Minibinder variants against a transcription elongation factor

The target is a transcription elongation factor from Eubacteriales, or possibly one domain of it.

Target sequence: MQEKVIITKSAYENLLAHLVDFEERKNNIINSYFPEYNKQRDEFEELINNYISNLDSAVKNVSFSEVSENEFPFVCLNSLVEIEDVEENEIFNYMLIEPEAVNTEHDCITILSPMGKALLCKKKGEVFAVNAPSGIYRYRVRSIKLQ

Starting binder sequence: MRRLSRRGARRARREYRLAKRLIAFLTPREIAIFIASLSDEEAEEYLEALAHSGASDEVLDEVLAAFDEEGNRRLRREFEEAMRR

Here is the predicted structure of the unmutated complex.
Amino acid sequence: MQEKVIITKSAYENLLAHLVDFEERKNNIINSYFPEYNKQRDEFEELINNYISNLDSAVKNVSFSEVSENEFPFVCLNSLVEIEDVEENEIFNYMLIEPEAVNTEHDCITILSPMGKALLCKKKGEVFAVNAPSGIYRYRVRSIKLQ
Amino acid sequence: MRRLSRRGARRARREYRLAKRLIAFLTPREIAIFIASLSDEEAEEYLEALAHSGASDEVLDEVLAAFDEEGNRRLRREFEEAMRR
Repeated sequence: MQEKVIITKSAYENLLAHLVDFEERKNNIINSYFPEYNKQRDEFEELINNYISNLDSAVKNVSFSEVSENEFPFVCLNSLVEIEDVEENEIFNYMLIEPEAVNTEHDCITILSPMGKALLCKKKGEVFAVNAPSGIYRYRVRSIKLQ
Repeated sequence: MRRLSRRGARRARREYRLAKRLIAFLTPREIAIFIASLSDEEAEEYLEALAHSGASDEVLDEVLAAFDEEGNRRLRREFEEAMRR
């Protein structure tokens, strides 16, 4: 049984518009950044398809409150994410964005970076690994807020 | 086996943090662009940290290629030199 997500009508409308637009553009995005048919493309496509699936399910289970702070259960594109580096005890705030998106109001990371790929769909409170060539780094999602 | 001095230990921790920030948060292209935006002294610090980060030769080569694509021959050369040290 899925718990309902409580957000403002405005956040819901933005989320739904994003889902429709992103799903329509998915193939163009994949072809633009991964034009060759290889393992990296397959991994990115799987990540994106999983994201669309999670988002599609979430938008069907929403309740509205205009006093909601728009906290969301998993990391979405265009969300503000509070990230803890559990090794260094350091906290960062980033907006997760599509490649080549423009945002001047927030510090941003793209879905193409190691952190961005690891963050997408992670749940609030989840400790996760970023598999970098120099080692595996551990972070925690502290909060996720829709805009 | 020789232990690092206090000053050497602080430098190593700083280099680790700098390299981790680059590698975890940025693509190789974004790393090249970021380093190119810095003063020469800051750029040298980040190149040194990245060269000694423990990243694979494949990742370091991707950063080298990114400097070429951005037209930064000086930074590419400096990075290669840091990798040899």

None of these binders has been made or tested in a laboratory; their structures and binding effects are all predicted.

1. What happens with L to S at position 26, in the loop after the binder's first helix? Prediction: The mutant scores below the starting design, which remains the running best. Binder L26 only brushes target S113 and P114, yet with serine there is no reliable binding pose. Such light contact hardly explains the loss, so the larger, nonpolar side chain may be supporting the binder's own loop.

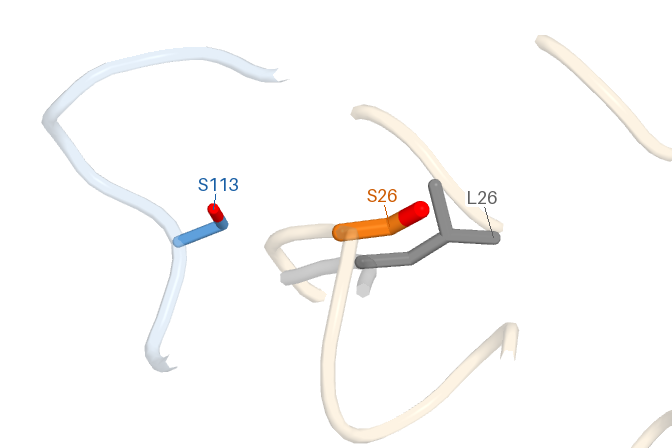
L to S at position 26 beside target S113, with the old side chain in gray, the new one in orange and the target in blue. Dashes in these pictures mark polar contacts in a single prediction; some don't hold up in repeat predictions, and the text doesn't count them.

2. How does K to I at position 20, in the binder's first helix, fare? Prediction: It scores below the running best and is dropped. Binder K20 forms salt bridges with target D85 and E87 and rests against target Y137. Isoleucine offers a nonpolar surface but no charge to pair with those acids, which probably explains why the mutant cannot be placed on the target with confidence.

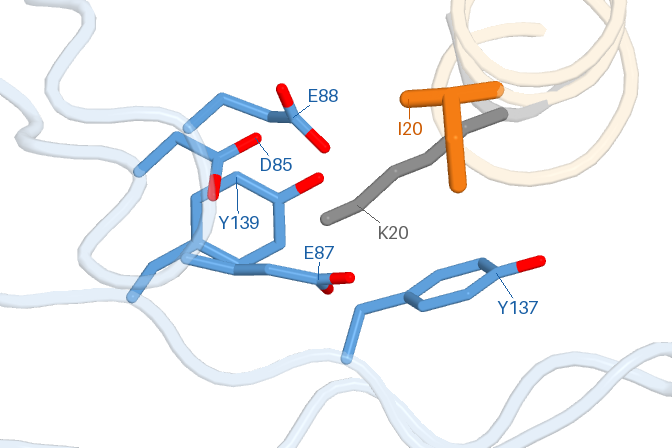
K to I at position 20, overlaid on the earlier design's pose, with target D85, E87 and Y137.

3. What does Y to L at position 16, in the same helix, do? Prediction: This replacement scores below the running best, so tyrosine stays. Binder Y16 makes a hydrogen bond to target E87, which a leucine side chain cannot do. The mutant's pose is uncertain, and the missing hydroxyl, the missing ring or both could be responsible.

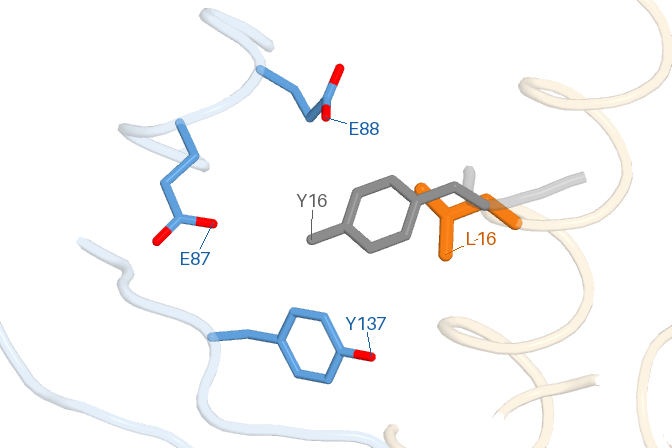
Y to L at position 16, shown with target E87, E88 and Y137.

4. What follows from F to Q at position 25, at the end of the binder's first helix? Prediction: Glutamine scores below the running best and is not kept. Binder F25 sits among target F92, Y94, I109, M115 and Y139, a patch of aromatic and other nonpolar side chains. No dependable pose emerges for the mutant, and a polar amide is probably a poor substitute for a ring in these surroundings.

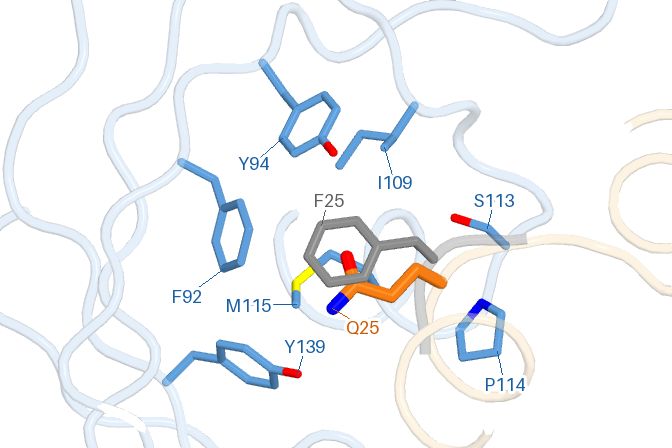
F to Q at position 25, laid onto the earlier design's pose, among target F92, Y94, I109, M115 and Y139.

5. How does R to K at position 17, in the binder's first helix, compare? Prediction: The mutant scores below the running best, and arginine is retained. Binder R17 forms a salt bridge with target E88. Lysine keeps the positive charge but leaves the binding pose in doubt, suggesting that arginine's longer reach or its broad hydrogen-bonding group also matters.

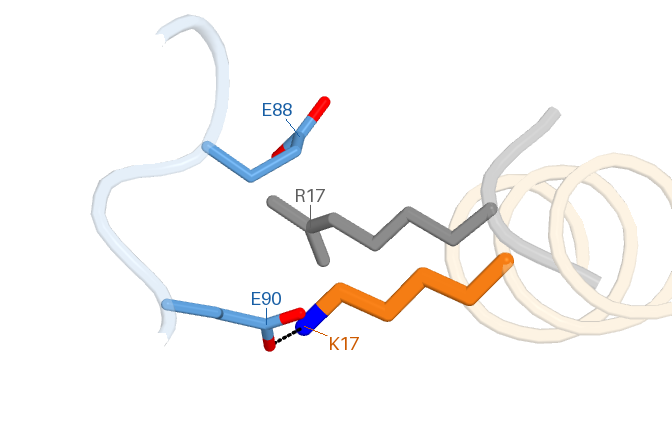
R to K at position 17, near target E88 and E90.

6. What is the effect of A to N at position 55, in the loop before the binder's fourth helix? Prediction: It scores below the running best and is set aside. Binder A55 grazes target S134, while the mutant has no trustworthy placement. Asparagine might crowd this edge of the interface or alter the loop's shape, but the contacts do not settle the cause.

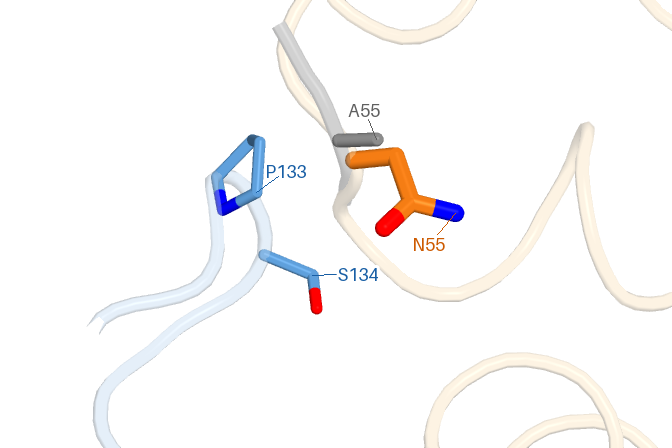
A to N at position 55, superimposed on the earlier design's pose, with target P133 and S134.

7. What about L to M at position 26, in the loop after the binder's first helix? Prediction: This mutant scores above the running best and takes its place. Like leucine, binder M26 makes only glancing contact with target S113 and P114, and neighboring binder T27 stops packing against target S113. These contacts do not explain the gain. One possibility is that flexible, unbranched methionine fits the loop more comfortably while keeping it nonpolar.

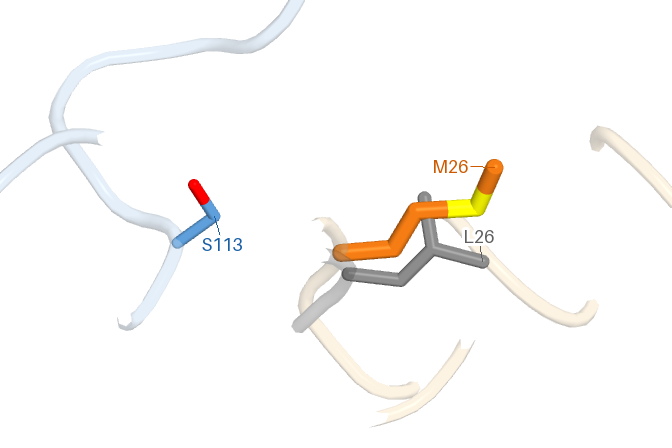
L to M at position 26, next to target S113.

8. How does the binder respond to K to R at position 20, in its first helix? Prediction: The mutant scores far below the running best, which keeps K20 along with M26. Lysine's salt bridges to target D85 and E87 and its packing against target Y137 give way to an unresolved pose. Since both isoleucine and arginine lose here, the site seems to need a positive charge on a slender side chain with a compact tip.

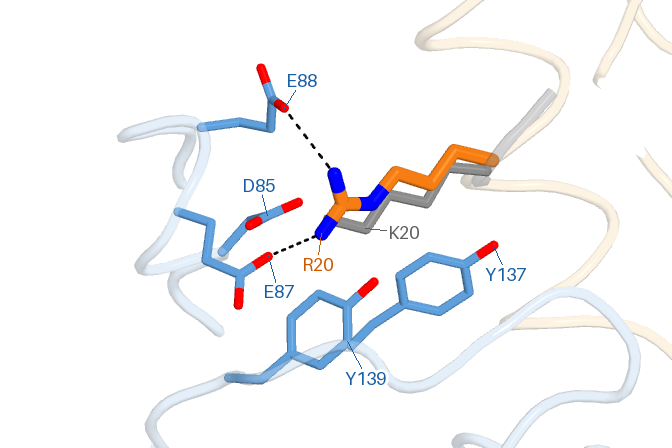
K to R at position 20, with target D85, E87, E88, Y137 and Y139.

9. What comes of A to L at position 24, near the end of the binder's first helix? Prediction: It scores about level with the running best, so alanine stays. Both residues make a backbone-to-backbone hydrogen bond with target M115 and lie against target Y137, and leucine also reaches target Y139. Binder F25 gains contact with target I83 but loses target F92. Meanwhile, binder R17 no longer packs against target E88, and binder K20 loses its salt bridge to target E87. The gains and losses appear to cancel.

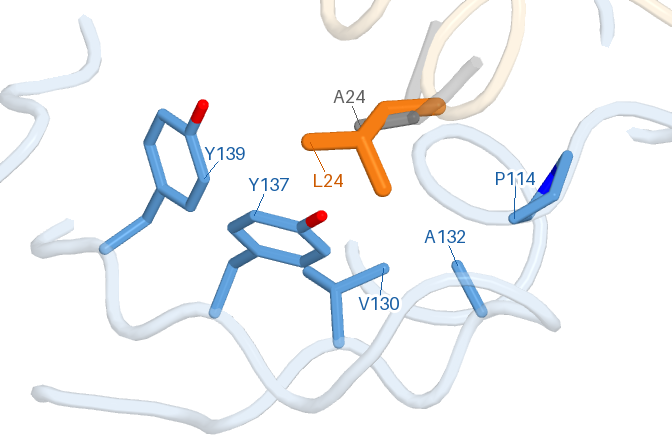
A to L at position 24, among target P114, V130, A132, Y137 and Y139.

10. And A to W at position 24, the same site on the binder? Prediction: Tryptophan scores far below the running best and is discarded. Binder A24 lies against target Y137, close enough to target M115 for their backbones to hydrogen bond, whereas the mutant has no convincing pose. There seems to be room for leucine, but a large, rigid double ring may hold the backbones apart.

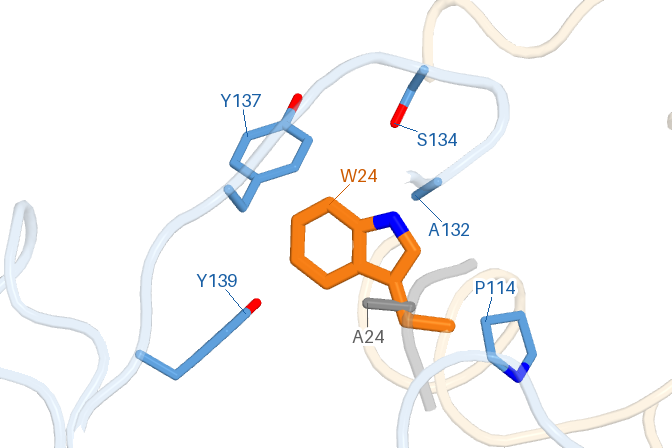
A to W at position 24, with target P114, A132, S134, Y137 and Y139.

11. Where does M to P at position 26, in the binder's loop, leave the design? Prediction: It scores far below the running best, and methionine is carried forward. Binder M26 touches target S113 and P114 only lightly, but with proline the whole placement becomes unreliable. Proline restricts the backbone and removes its amide hydrogen. Together with the serine and methionine results, this suggests that the position acts mainly through the shape of the loop.

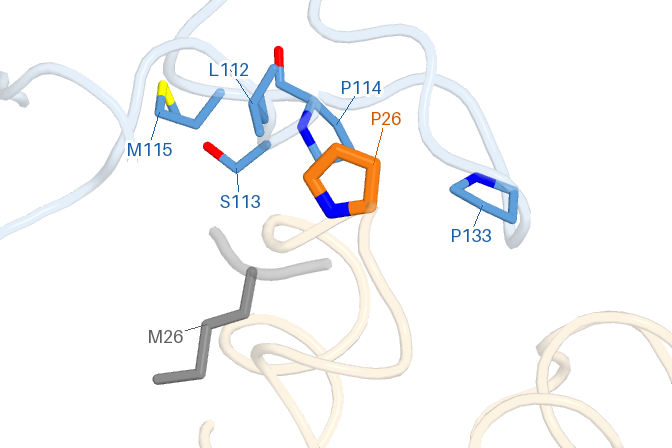
M to P at position 26, overlaid on the earlier design's pose, with target L112, S113, P114, M115 and P133.

12. What does R to I at position 21, in the binder's first helix, bring? Prediction: The replacement scores far below the running best and is not adopted. In the running best, binder R21 just skims target E90, F92 and Y94; with isoleucine, no pose can be trusted. Those faint contacts do not account for so large a drop. A long, positive side chain may suit a spot where an acid borders aromatic rings, and isoleucine is also less favorable in a helix.

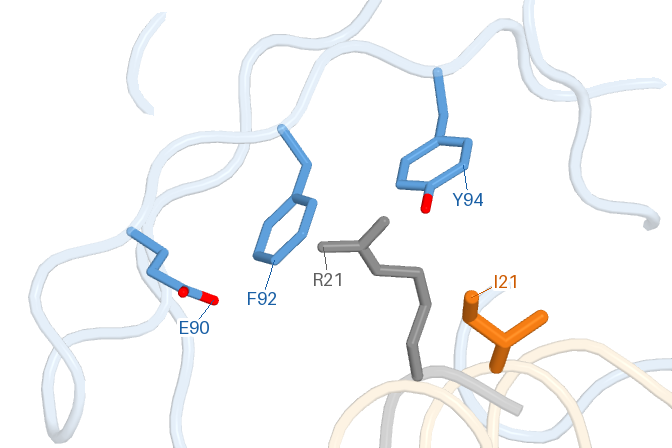
R to I at position 21, beside target E90, F92 and Y94.

13. How does F to Y at position 25, at the end of that helix, turn out? Prediction: This mutant scores far below the running best, so phenylalanine remains. Binder F25 nestles against target F92, Y94, I109, M115 and Y139, with a backbone hydrogen bond to target S113. Tyrosine adds only a hydroxyl, yet the pose becomes uncertain. The pocket probably lacks either the space or a hydrogen-bonding partner for that group, in keeping with the result for polar glutamine.

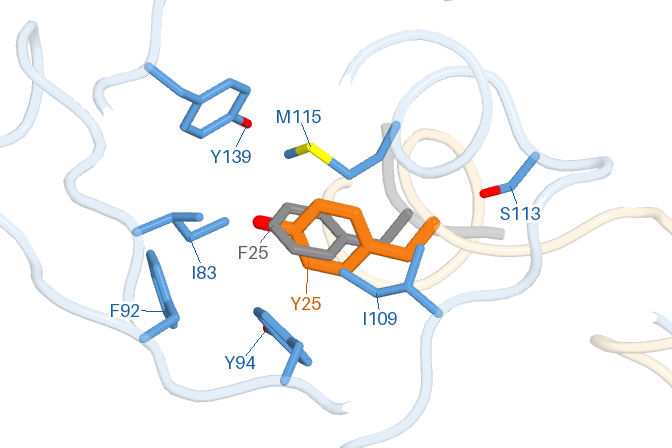
F to Y at position 25, among target I83, F92, Y94, I109, M115 and Y139.

14. What happens with V to Y at position 59, in the binder's fourth helix? Prediction: The mutant scores far above the running best and succeeds it, carrying both M26 and Y59. Tyrosine rests on target P133, as valine does, and new packing appears elsewhere: binder I23 meets target P133, and binder A55 settles against target S134. Aromatic rings often stack well on proline, so the broader side chain may seat this target loop more snugly against the binder.

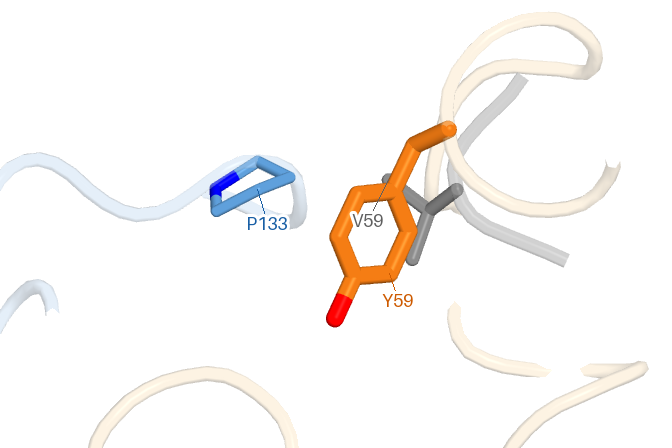
V to Y at position 59, shown with target P133.

15. What is the effect of F to I at position 25, in the binder's first helix? Prediction: Isoleucine scores far below the running best and is left behind. Binder I25 preserves the packing with target Y94, I109 and M115 and the backbone hydrogen bond to target S113, but lacks phenylalanine's contacts with target F92 and Y139. Nonpolar character alone therefore seems insufficient. Taken with glutamine and tyrosine, the result points to a pocket that favors a flat ring with no polar group.

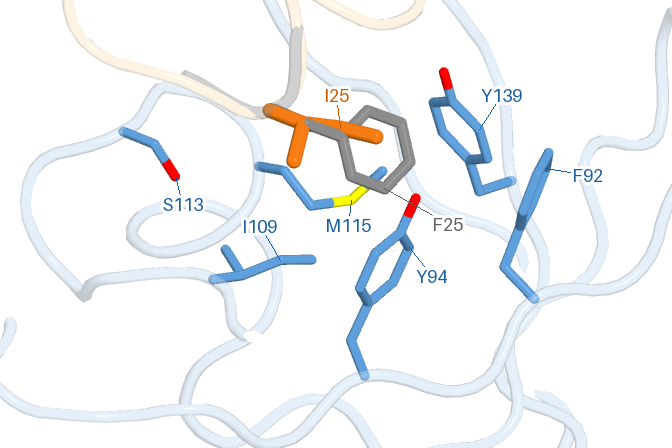
F to I at position 25, with target F92, Y94, I109, S113, M115 and Y139.

16. How does I to L at position 23, in the binder's first helix, fare? Prediction: It scores above the running best, and L23 joins M26 and Y59 in the new one. Either side chain lies against target P133 and S134, while binder A55 loses its packing with target S134 in the mutant. The contacts alone do not explain the improvement. Leucine generally suits a helix better than isoleucine, and its different branching may fit the target loop more easily.

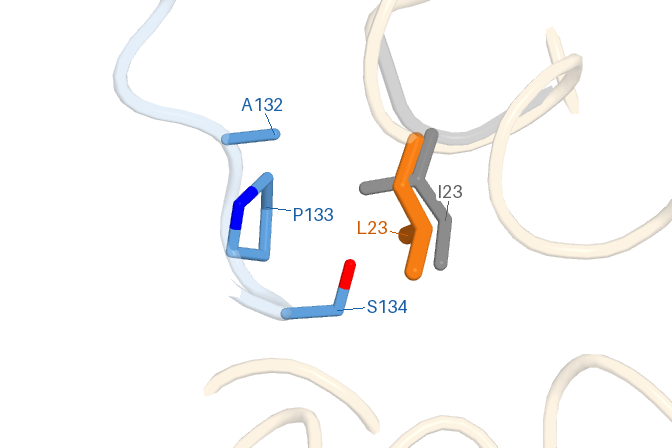
I to L at position 23, beside target A132, P133 and S134.

17. What does R to E at position 13, in the binder's first helix, do? Prediction: The mutant scores about the same as the running best, which keeps arginine. Neither R13 nor E13 on the binder holds a lasting contact with the target. That probably explains why a full charge reversal is tolerated here, although a much milder replacement is costly one helical turn away at position 17.

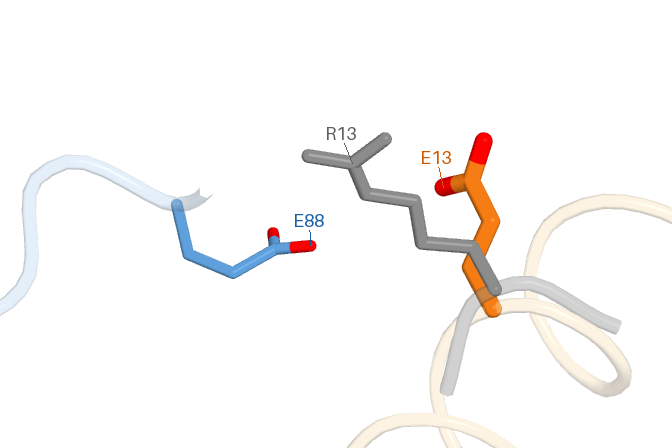
R to E at position 13, shown with target E88.

The best design overall combines L to M at position 26, V to Y at position 59 and I to L at position 23. It scores far above the starting design, and its interface is predicted with confidence.

Final binder sequence: MRRLSRRGARRARREYRLAKRLLAFMTPREIAIFIASLSDEEAEEYLEALAHSGASDEYLDEVLAAFDEEGNRRLRREFEEAMRR

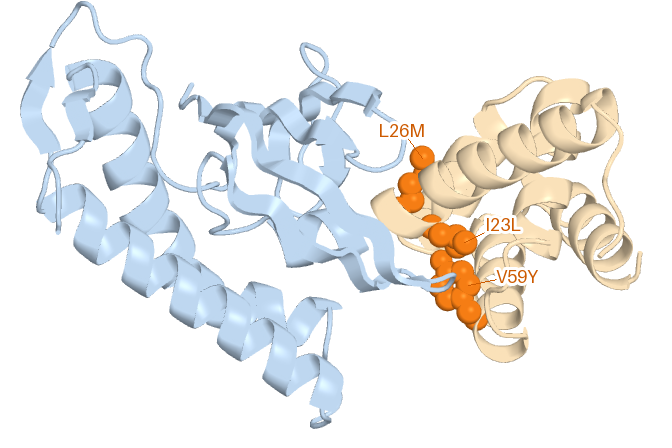
The whole final complex, with the target in pale blue, the binder in pale orange and the side chains that differ from the start as orange spheres.

What does this target want from a binder? The predictions favor phenylalanine at binder position 25, filling the pocket lined by target F92, Y94, I109, M115 and Y139. Beside it, position 24 needs a residue that lets its backbone hydrogen bond with that of target M115. Alanine is enough, and leucine brings no net gain.

Along the target's acidic stretch, the predictions favor particular positive side chains. In the final model, binder K20 pairs with target D85 and E87, binder R17 with target E88 and E90, and binder R21 with target E90. Tyrosine is preferred to leucine at binder position 16, where it now lies against target Y137.

Around target P133 and S134, the favored binder residues are an aromatic Y59, a nonpolar L23 and a small A55. Methionine does best of the residues tried at binder position 26, despite little direct contact. The model also has binder T27 against target L112, binder R29 in a salt bridge with target E100, and binder E30 hydrogen bonded to target T110, though no mutant tests their importance.

The predictions argue against polar groups or a shorter, branched side chain at binder position 25, tryptophan at 24, serine or proline at 26, asparagine at 55, and isoleucine in place of the charge at 20 or 21. They also argue against treating lysine and arginine as interchangeable at 17 and 20, where shape appears to matter along with charge.